# Mutating an antibody Fv against a putative pterin-4-alpha-carbinolamine dehydratase

Target, a putative pterin-4-alpha-carbinolamine dehydratase from a Rhodothermaceae bacterium: MNRDPLDQKTLNDALASLQNWEFRNDRLTRTFKFADFREAVAFIVRIGFCADHLDHHPILYNVYNQVSIELTTHSAGNRVSQMDVLLAQAIDKVFGK

Starting Fv, with heavy (HC) and light (LC) chains each numbered sequentially: VH: QVQLVQSGGGLVKPGGSLRLSCAASGFTFNFYYQSWIRQAPGKGLEWVSDINWILGETEYADFVKGRLTISRDNVKNSMYLHMNSLRVEDTAVYYCARTGNTEAVWGQGTLVTVSA VL: EIVMTQSPGTLSLSPGETATLSCRASQMVNDQLLAWYQQRRGQAPRLLIYGASKRYTDTPDRFRGSGSGTDFILTISRLEPEDFAVYYCQYSYNSPLTFGQGTKLEIK

Folding the sequences together gives this model.
Amino acid sequence: MNRDPLDQKTLNDALASLQNWEFRNDRLTRTFKFADFREAVAFIVRIGFCADHLDHHPILYNVYNQVSIELTTHSAGNRVSQMDVLLAQAIDKVFGK
Amino acid sequence: QVQLVQSGGGLVKPGGSLRLSCAASGFTFNFYYQSWIRQAPGKGLEWVSDINWILGETEYADFVKGRLTISRDNVKNSMYLHMNSLRVEDTAVYYCARTGNTEAVWGQGTLVTVSA
Amino acid sequence: EIVMTQSPGTLSLSPGETATLSCRASQMVNDQLLAWYQQRRGQAPRLLIYGASKRYTDTPDRFRGSGSGTDFILTISRLEPEDFAVYYCQYSYNSPLTFGQGTKLEIK
């Protein structure tokens, strides 16, 4: 259920609420920039708790003060599911914007 | 600010090869796609290929498969379009672009002319 | 797959008038992924509208996008000389990126 691919209407509504996230080829992505490396690492650690709580984990890419995140659901055939949306929302709360 | 500066291009004979370059400044590595888009003289915009910068995943339009290859050089922050077996119908201005749902950056365009 | 059909092909108007440009999708599309581009003669395309209705950075407020589902409209009020250009709608759900064939807005 929560890991099933979203239908078109549900995806449209989700994208409208996730304005800072990009959607392309069944993936949600966002890049975050921080003052320095330790703030980027702290962010990664914080979202790790969110991901473990949801039992749903992102692809993370970090170079210095930048963290890039990609969300998709493997069990959905690498499609966006409700779990990706919930994790994106949790990540946005940690970032605060 | 991200800028895309293109180079390469020129006149080649049918069957010839060219390499187009697209250098980024102000670039931030991410999961967004970078694209090659072409425009034949007096015609509309036509998608050619995509590359996902971090993942390296590529897609190509059917009319160019097997002839064109996209690649990237992370050290130089550059994307390339390797063009082989060129045909007269490949004559166009080629744009590199970084396009997402909420932003777009386009290079200035590079003319490729294929004629005998 | 999805075809974006623009109308009219050419629209001839005078400065100060209002232009209405149409983009029709061959099937239902996600309006959050629908964009409008402007291309002036000899220049690269530039993004005007994203998410069907949101103005991009530096897009004048006389440009307004609307529509959902299959029917999308770009309205340009109080036309300025620099607005006479070609306009493309674009849908970016998957690769390939899908462009309409363009509407040329020319001075009467």

Every structure and every effect on binding described here was predicted by computer, not measured.

1. HC N101L was predicted to be very harmful. In the starting design, this CDR-H3 asparagine lay against target E22, hydrogen-bonded to it through its own backbone, and used its side chain to bond to the backbone of target F23. Leucine is similar in size but has no polar group to offer a strand's backbone, which probably mattered. The mutant could not be placed reliably on the target, so the starting Fv remained the working design.

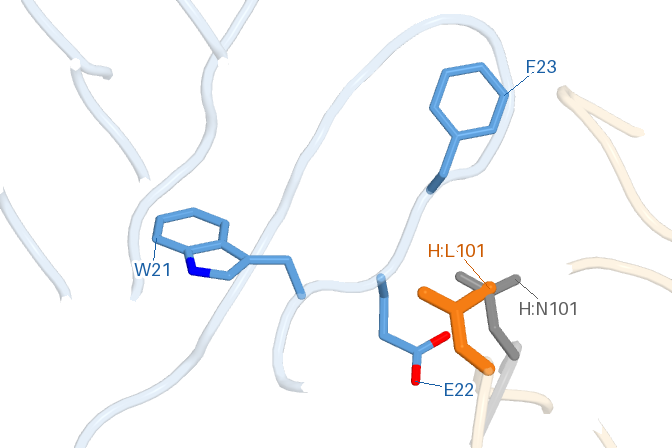
HC N101L laid onto the earlier pose near target W21, E22 and F23, with the old side chain gray, the new one orange and target residues blue. Only one of the repeated predictions is pictured each time, with dashes for its possible hydrogen bonds; the discussion ignores those that don't recur across predictions.

2. With HC F29L and LC N30E together, predicted affinity was much lower. HC F29 in CDR-H1 had bonded through its backbone to target Q66 and S68, while LC N30 in CDR-L1 had rested against N12 on a target helix. Losing the ring may have reshaped CDR-H1, or a charge may have been unwelcome beside the helix. With no dependable model of the complex, neither mutation could be singled out, and both were dropped.

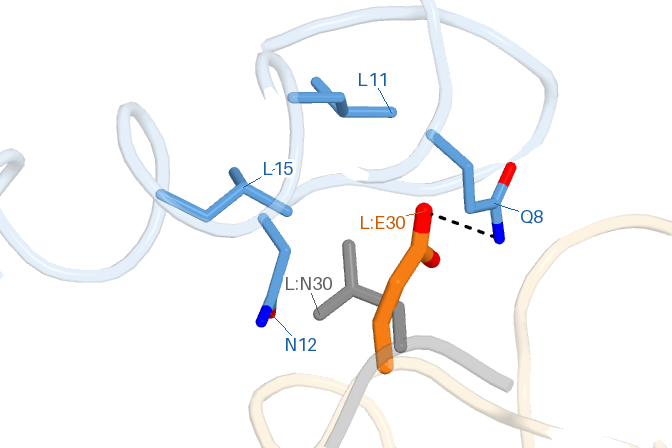
LC N30E with target Q8, L11, N12 and L15.

3. The modelled interaction got weaker with HC Y33F and LC D31K. HC Y33 in CDR-H1 had contacted target R24 and N25 and hydrogen-bonded to the latter; phenylalanine, lacking the hydroxyl, kept only the R24 contact. LC position 31 in CDR-L1 merely grazed target N12 with either charge, and LC N94 lost its backbone bond to target R24. The missing hydroxyl was a plausible cause, though the charge reversal may have contributed. Neither mutation was kept.

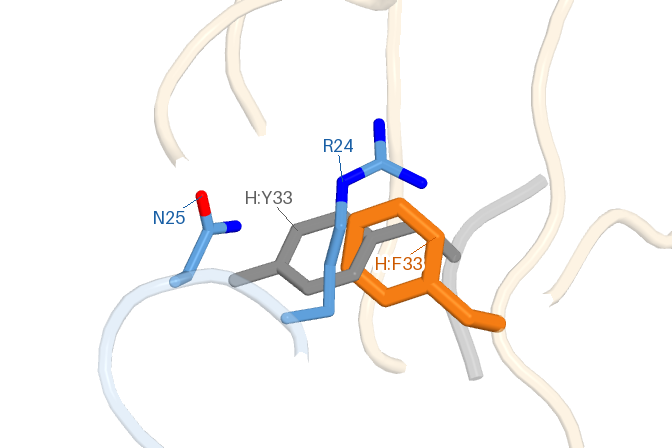
HC Y33F beside target R24 and N25.

4. HC T102A was predicted to be harmful. This CDR-H3 threonine had hydrogen-bonded to target E22 through both backbone and side chain. Alanine still touched E22 and kept the backbone bond, but had no hydroxyl for the carboxylate. Elsewhere, HC L55 met target R27 and LC Q32 gained a backbone bond to target N12, while LC N94 lost its bond to target R24. The result suggested that position 102 benefited from a hydrogen-bond donor, and threonine stayed.

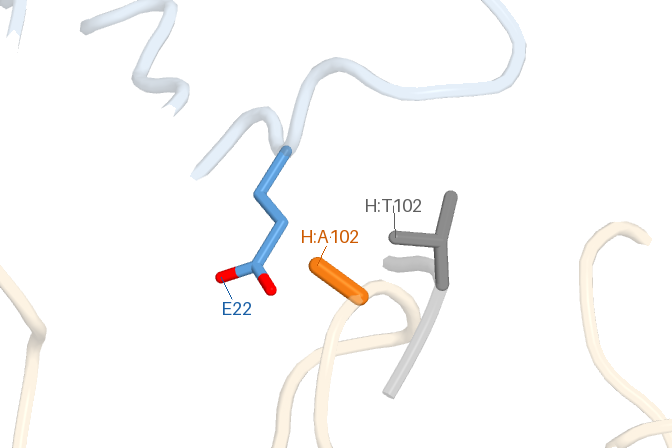
HC T102A near target E22, with the old binder laid onto the new pose.

5. Combining HC F31Y with HC T102L made predicted affinity much lower. The HC F31 ring in CDR-H1 had lain across target T29, I59, Y61, S68, I69 and E70, where an added hydroxyl might have been hard to accommodate. Leucine at 102, like alanine before it, removed the side-chain bond to target E22. No trustworthy pose emerged to separate these explanations, and the pair was discarded.

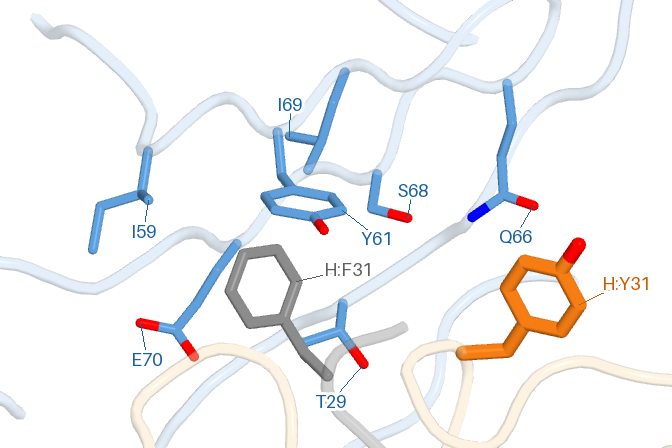
HC F31Y laid onto the earlier pose among target T29, I59, Y61, Q66, S68, I69 and E70.

6. LC S92N weakened the modelled interaction. Both serine and asparagine at this CDR-L3 position only brushed target F23 and R24. The visible change was in the other chain, where HC F31 left target T29, I59 and I69 for T31, V63 and Q66. The contacts gave no clear reason for the loss, and the working design stayed as it was.

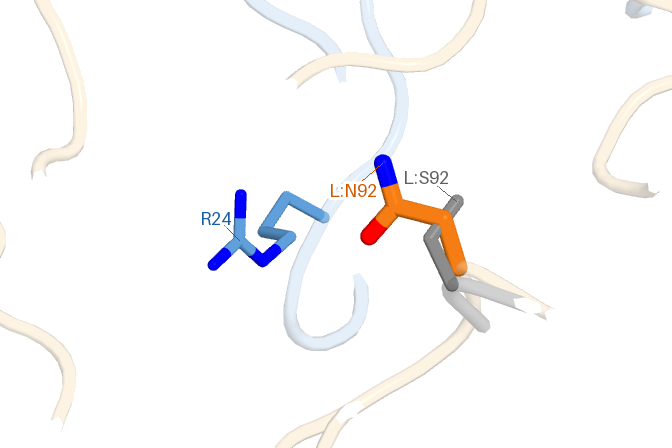
LC S92N next to target R24.

7. HC T28D was predicted to be helpful. Threonine at this CDR-H1 position had rested on target Q66, whereas aspartate hardly reached it. HC F31 again moved from target T29, I59 and I69 to T31, V63 and Q66. Because the same shift had accompanied a loss in step 6, it could not by itself account for the gain, which the contacts left unexplained. HC D28 entered the working design.

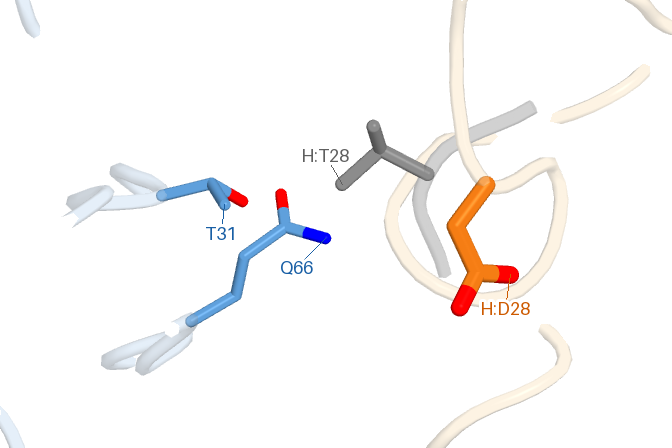
HC T28D near target T31 and Q66.

8. Predicted affinity was higher with HC L55R and HC T102R. In CDR-H2, leucine 55 had touched target R27 and E70; arginine kept those contacts and formed a salt bridge with E70, although it brought its positive charge close to R27. At 102, arginine gave up threonine's bond to target E22, lay along Q19, and hydrogen-bonded to the backbone of L15, L18, Q19 and W21. A long side chain rich in donors suits the exposed carbonyls where a helix runs into a loop, and it offered what alanine and leucine could not. HC Y33 also gained a bond to target R27. Both mutations were carried forward, their separate shares unknown.

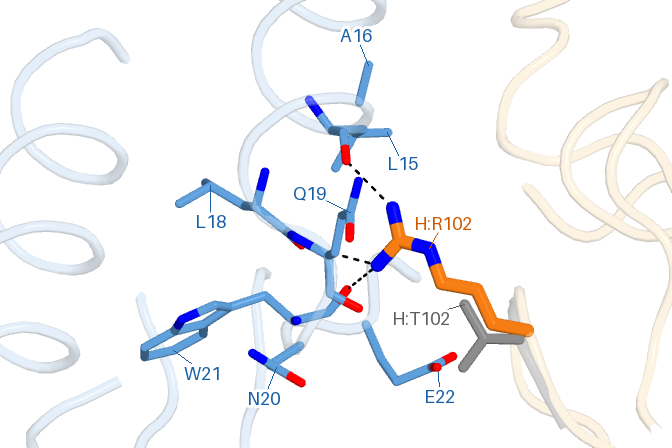
HC T102R with target L15, A16, L18, Q19, N20, W21 and E22.

9. HC G100Q made the modelled interaction much weaker. The CDR-H3 glycine had scarcely touched target E22, and glutamine now pressed against it. HC W53 picked up contacts with target T29, Y61 and S68, but HC Y33 lost its bonds to target N25 and R27, and HC R55 no longer rested against target E70. A side chain here apparently disturbed the fit of the neighboring loops, so glycine was retained.

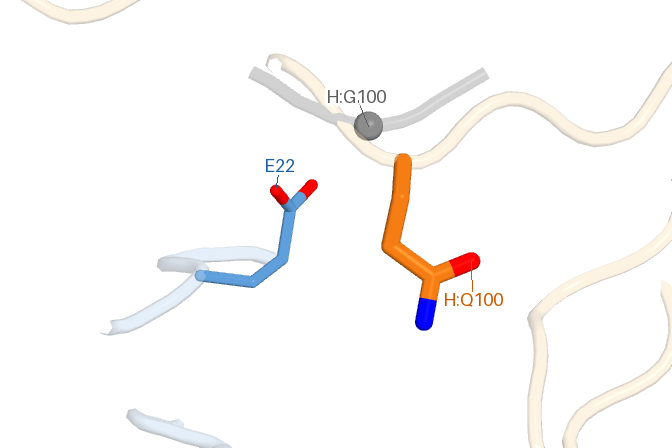
HC G100Q beside target E22.

10. The CDR-H2 pair HC N52S and HC R55L was predicted to be harmful. N52 had been in marginal contact with target R27 and E70, and R55 had supplied the salt bridge to E70; neither replacement held a lasting contact. HC W53 and I54 gained some packing, but the bonds from HC Y33 to target R27 and from the HC T99 backbone to target R24 disappeared. This supported a role for the salt bridge without isolating it, since position 52 had changed too. The working design kept N52 and R55.

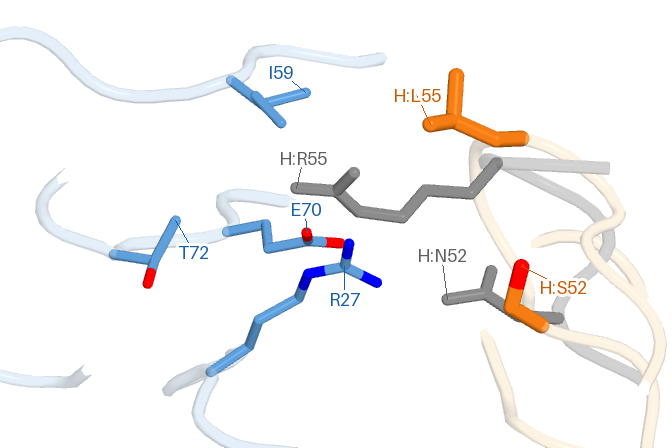
HC R55L and HC N52S with target R27, I59, E70 and T72.

11. With HC T99V and LC N30I, the modelled interaction got stronger. Valine, close to threonine in shape, preserved the CDR-H3 backbone bond to target R24. Isoleucine extended the reach of LC position 30 from target N12 alone to Q8, L11 and N12. LC Y93 gained contact with target D26, while LC D31 lost a hydrogen bond to target N12. Nonpolar packing on the helix was the likeliest benefit, and would fit the poor showing of glutamate in step 2, though neither was tested alone. Both mutations joined the working design.

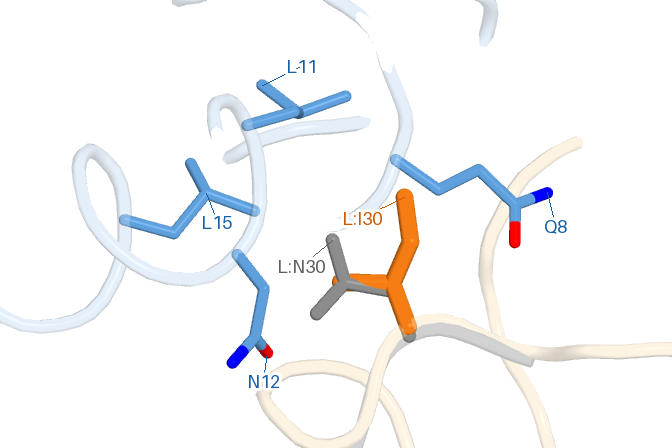
LC N30I with target Q8, L11, N12 and L15.

12. LC I30L with LC Y93K was predicted to be harmless, leaving the interaction about the same. Leucine covered target Q8, L11 and N12 as isoleucine had. In CDR-L3, lysine gave up tyrosine's packing and hydrogen bond with target D26, but still lay against F23 and kept the backbone-to-backbone bond with N25. The D26 contacts therefore seemed dispensable, unless the mutations offset each other. With nothing gained, the working design was unchanged.

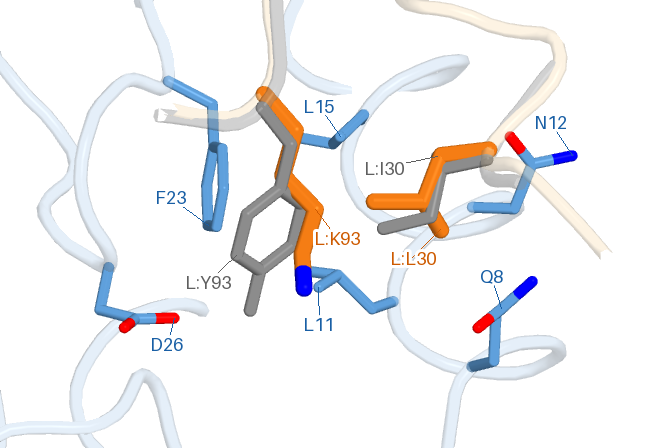
LC Y93K and LC I30L with target Q8, L11, N12, L15, F23 and D26.

13. After LC D31F, predicted affinity was much lower. Aspartate had bonded to target N12 through its backbone; phenylalanine kept that bond and added contacts with target L11, L15 and F23. However, LC I30 lost its hold on target L11 and N12, and LC Q32 no longer lay against N12. The ring seemed to reach this hydrophobic patch at the expense of the rest of CDR-L1, and the mutation was rejected.

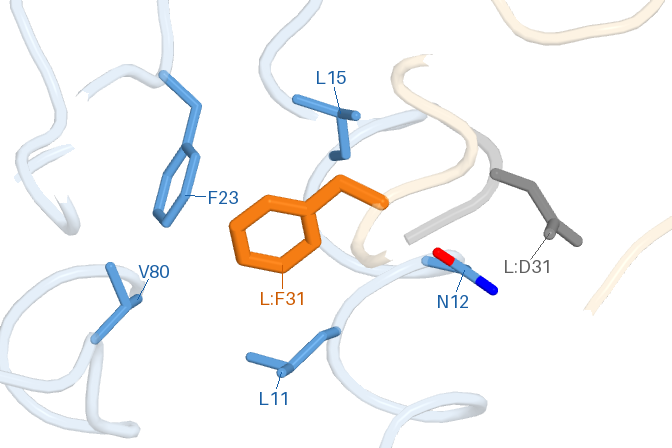
LC D31F near target L11, N12, L15, F23 and V80, with the old binder laid onto the new pose.

14. HC G100Y together with LC V29M was predicted to be harmful. Tyrosine lay against target E22 and R24, where glycine had only skimmed E22, and LC position 29 in CDR-L1 remained at the fringe of target Q8. HC R102 gained contact with target E22, but HC E103 also came near it, bringing like charges together. As in step 9, a side chain at 100 may have upset the local fit. Size alone was not the explanation, since the loss was smaller than with glutamine, and methionine's part was unknown. Neither mutation was adopted.

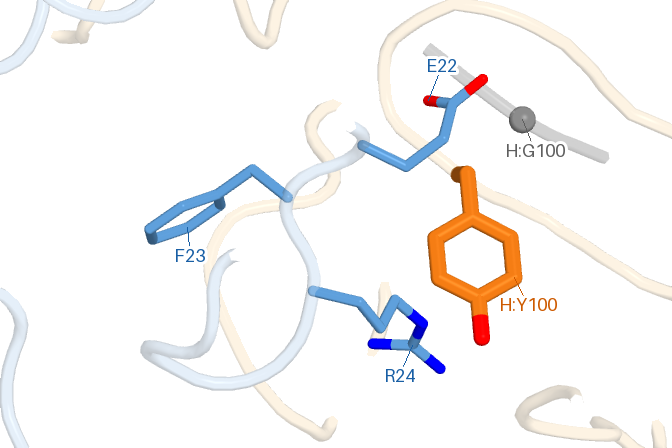
HC G100Y with target E22, F23 and R24.

15. LC S92R lowered predicted affinity. Serine had made only faint contact with target F23 and R24, whereas arginine pressed its positive charge against R24. The salt bridge from HC D50 to R24 was lost, as were the bonds from LC S95 to target N25, although HC F31 gained a backbone bond to target T31. Repulsion probably contributed, but neutral asparagine had also done worse here, so space may have been limited too. Serine stayed.

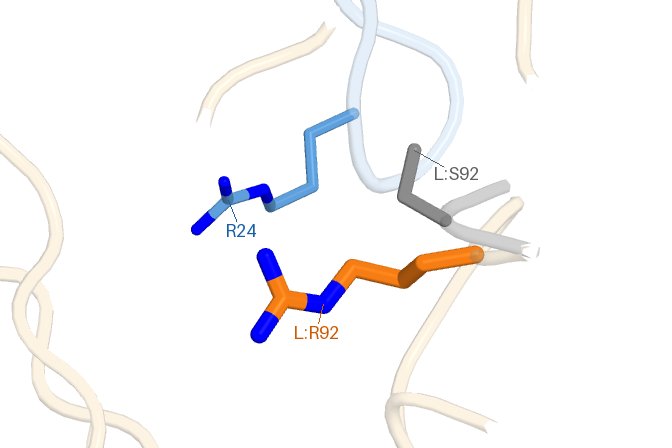
LC S92R next to target R24.

The best design was the one reached in step 11, carrying HC T28D, L55R, T99V and T102R and LC N30I. Its interface was modelled with confidence, and its predicted affinity was much higher than that of the starting Fv.

Final sequence: VH: QVQLVQSGGGLVKPGGSLRLSCAASGFDFNFYYQSWIRQAPGKGLEWVSDINWIRGETEYADFVKGRLTISRDNVKNSMYLHMNSLRVEDTAVYYCARVGNREAVWGQGTLVTVSA VL: EIVMTQSPGTLSLSPGETATLSCRASQMVIDQLLAWYQQRRGQAPRLLIYGASKRYTDTPDRFRGSGSGTDFILTISRLEPEDFAVYYCQYSYNSPLTFGQGTKLEIK

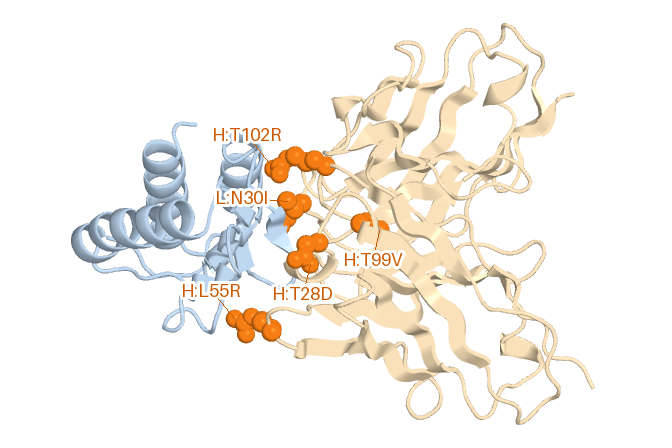
The whole final complex, with the target pale blue, the binder pale orange and the side chains that differ from the start as orange spheres.

Overall, the predictions favored a polar network along target E22 to R27. HC N101 bonded to the F23 backbone, acidic HC D50 and E57 paired with R24 and R27, and HC Y33 and LC S95 bonded to N25. Around this core, they favored arginine at HC 102 for the backbone between target L15 and W21, arginine at HC 55 for target E70, and a branched nonpolar residue at LC 30 for the helix, alongside LC Q32 and L33. HC F31 and I54 supplied nonpolar packing around target Y61, and aspartate was preferred at HC 28 for reasons that stayed unclear. Several of these preferences rested on paired mutations or on contacts alone.

The predictions disfavored replacing glycine at HC 100, enlarging serine at LC 92, putting an aromatic ring at LC 31, and removing hydrogen-bonding groups from HC 101, HC 102 and probably HC 33. Extra contact from a larger side chain was predicted to be a poor trade when it displaced established contacts around target N12, R24 or N25.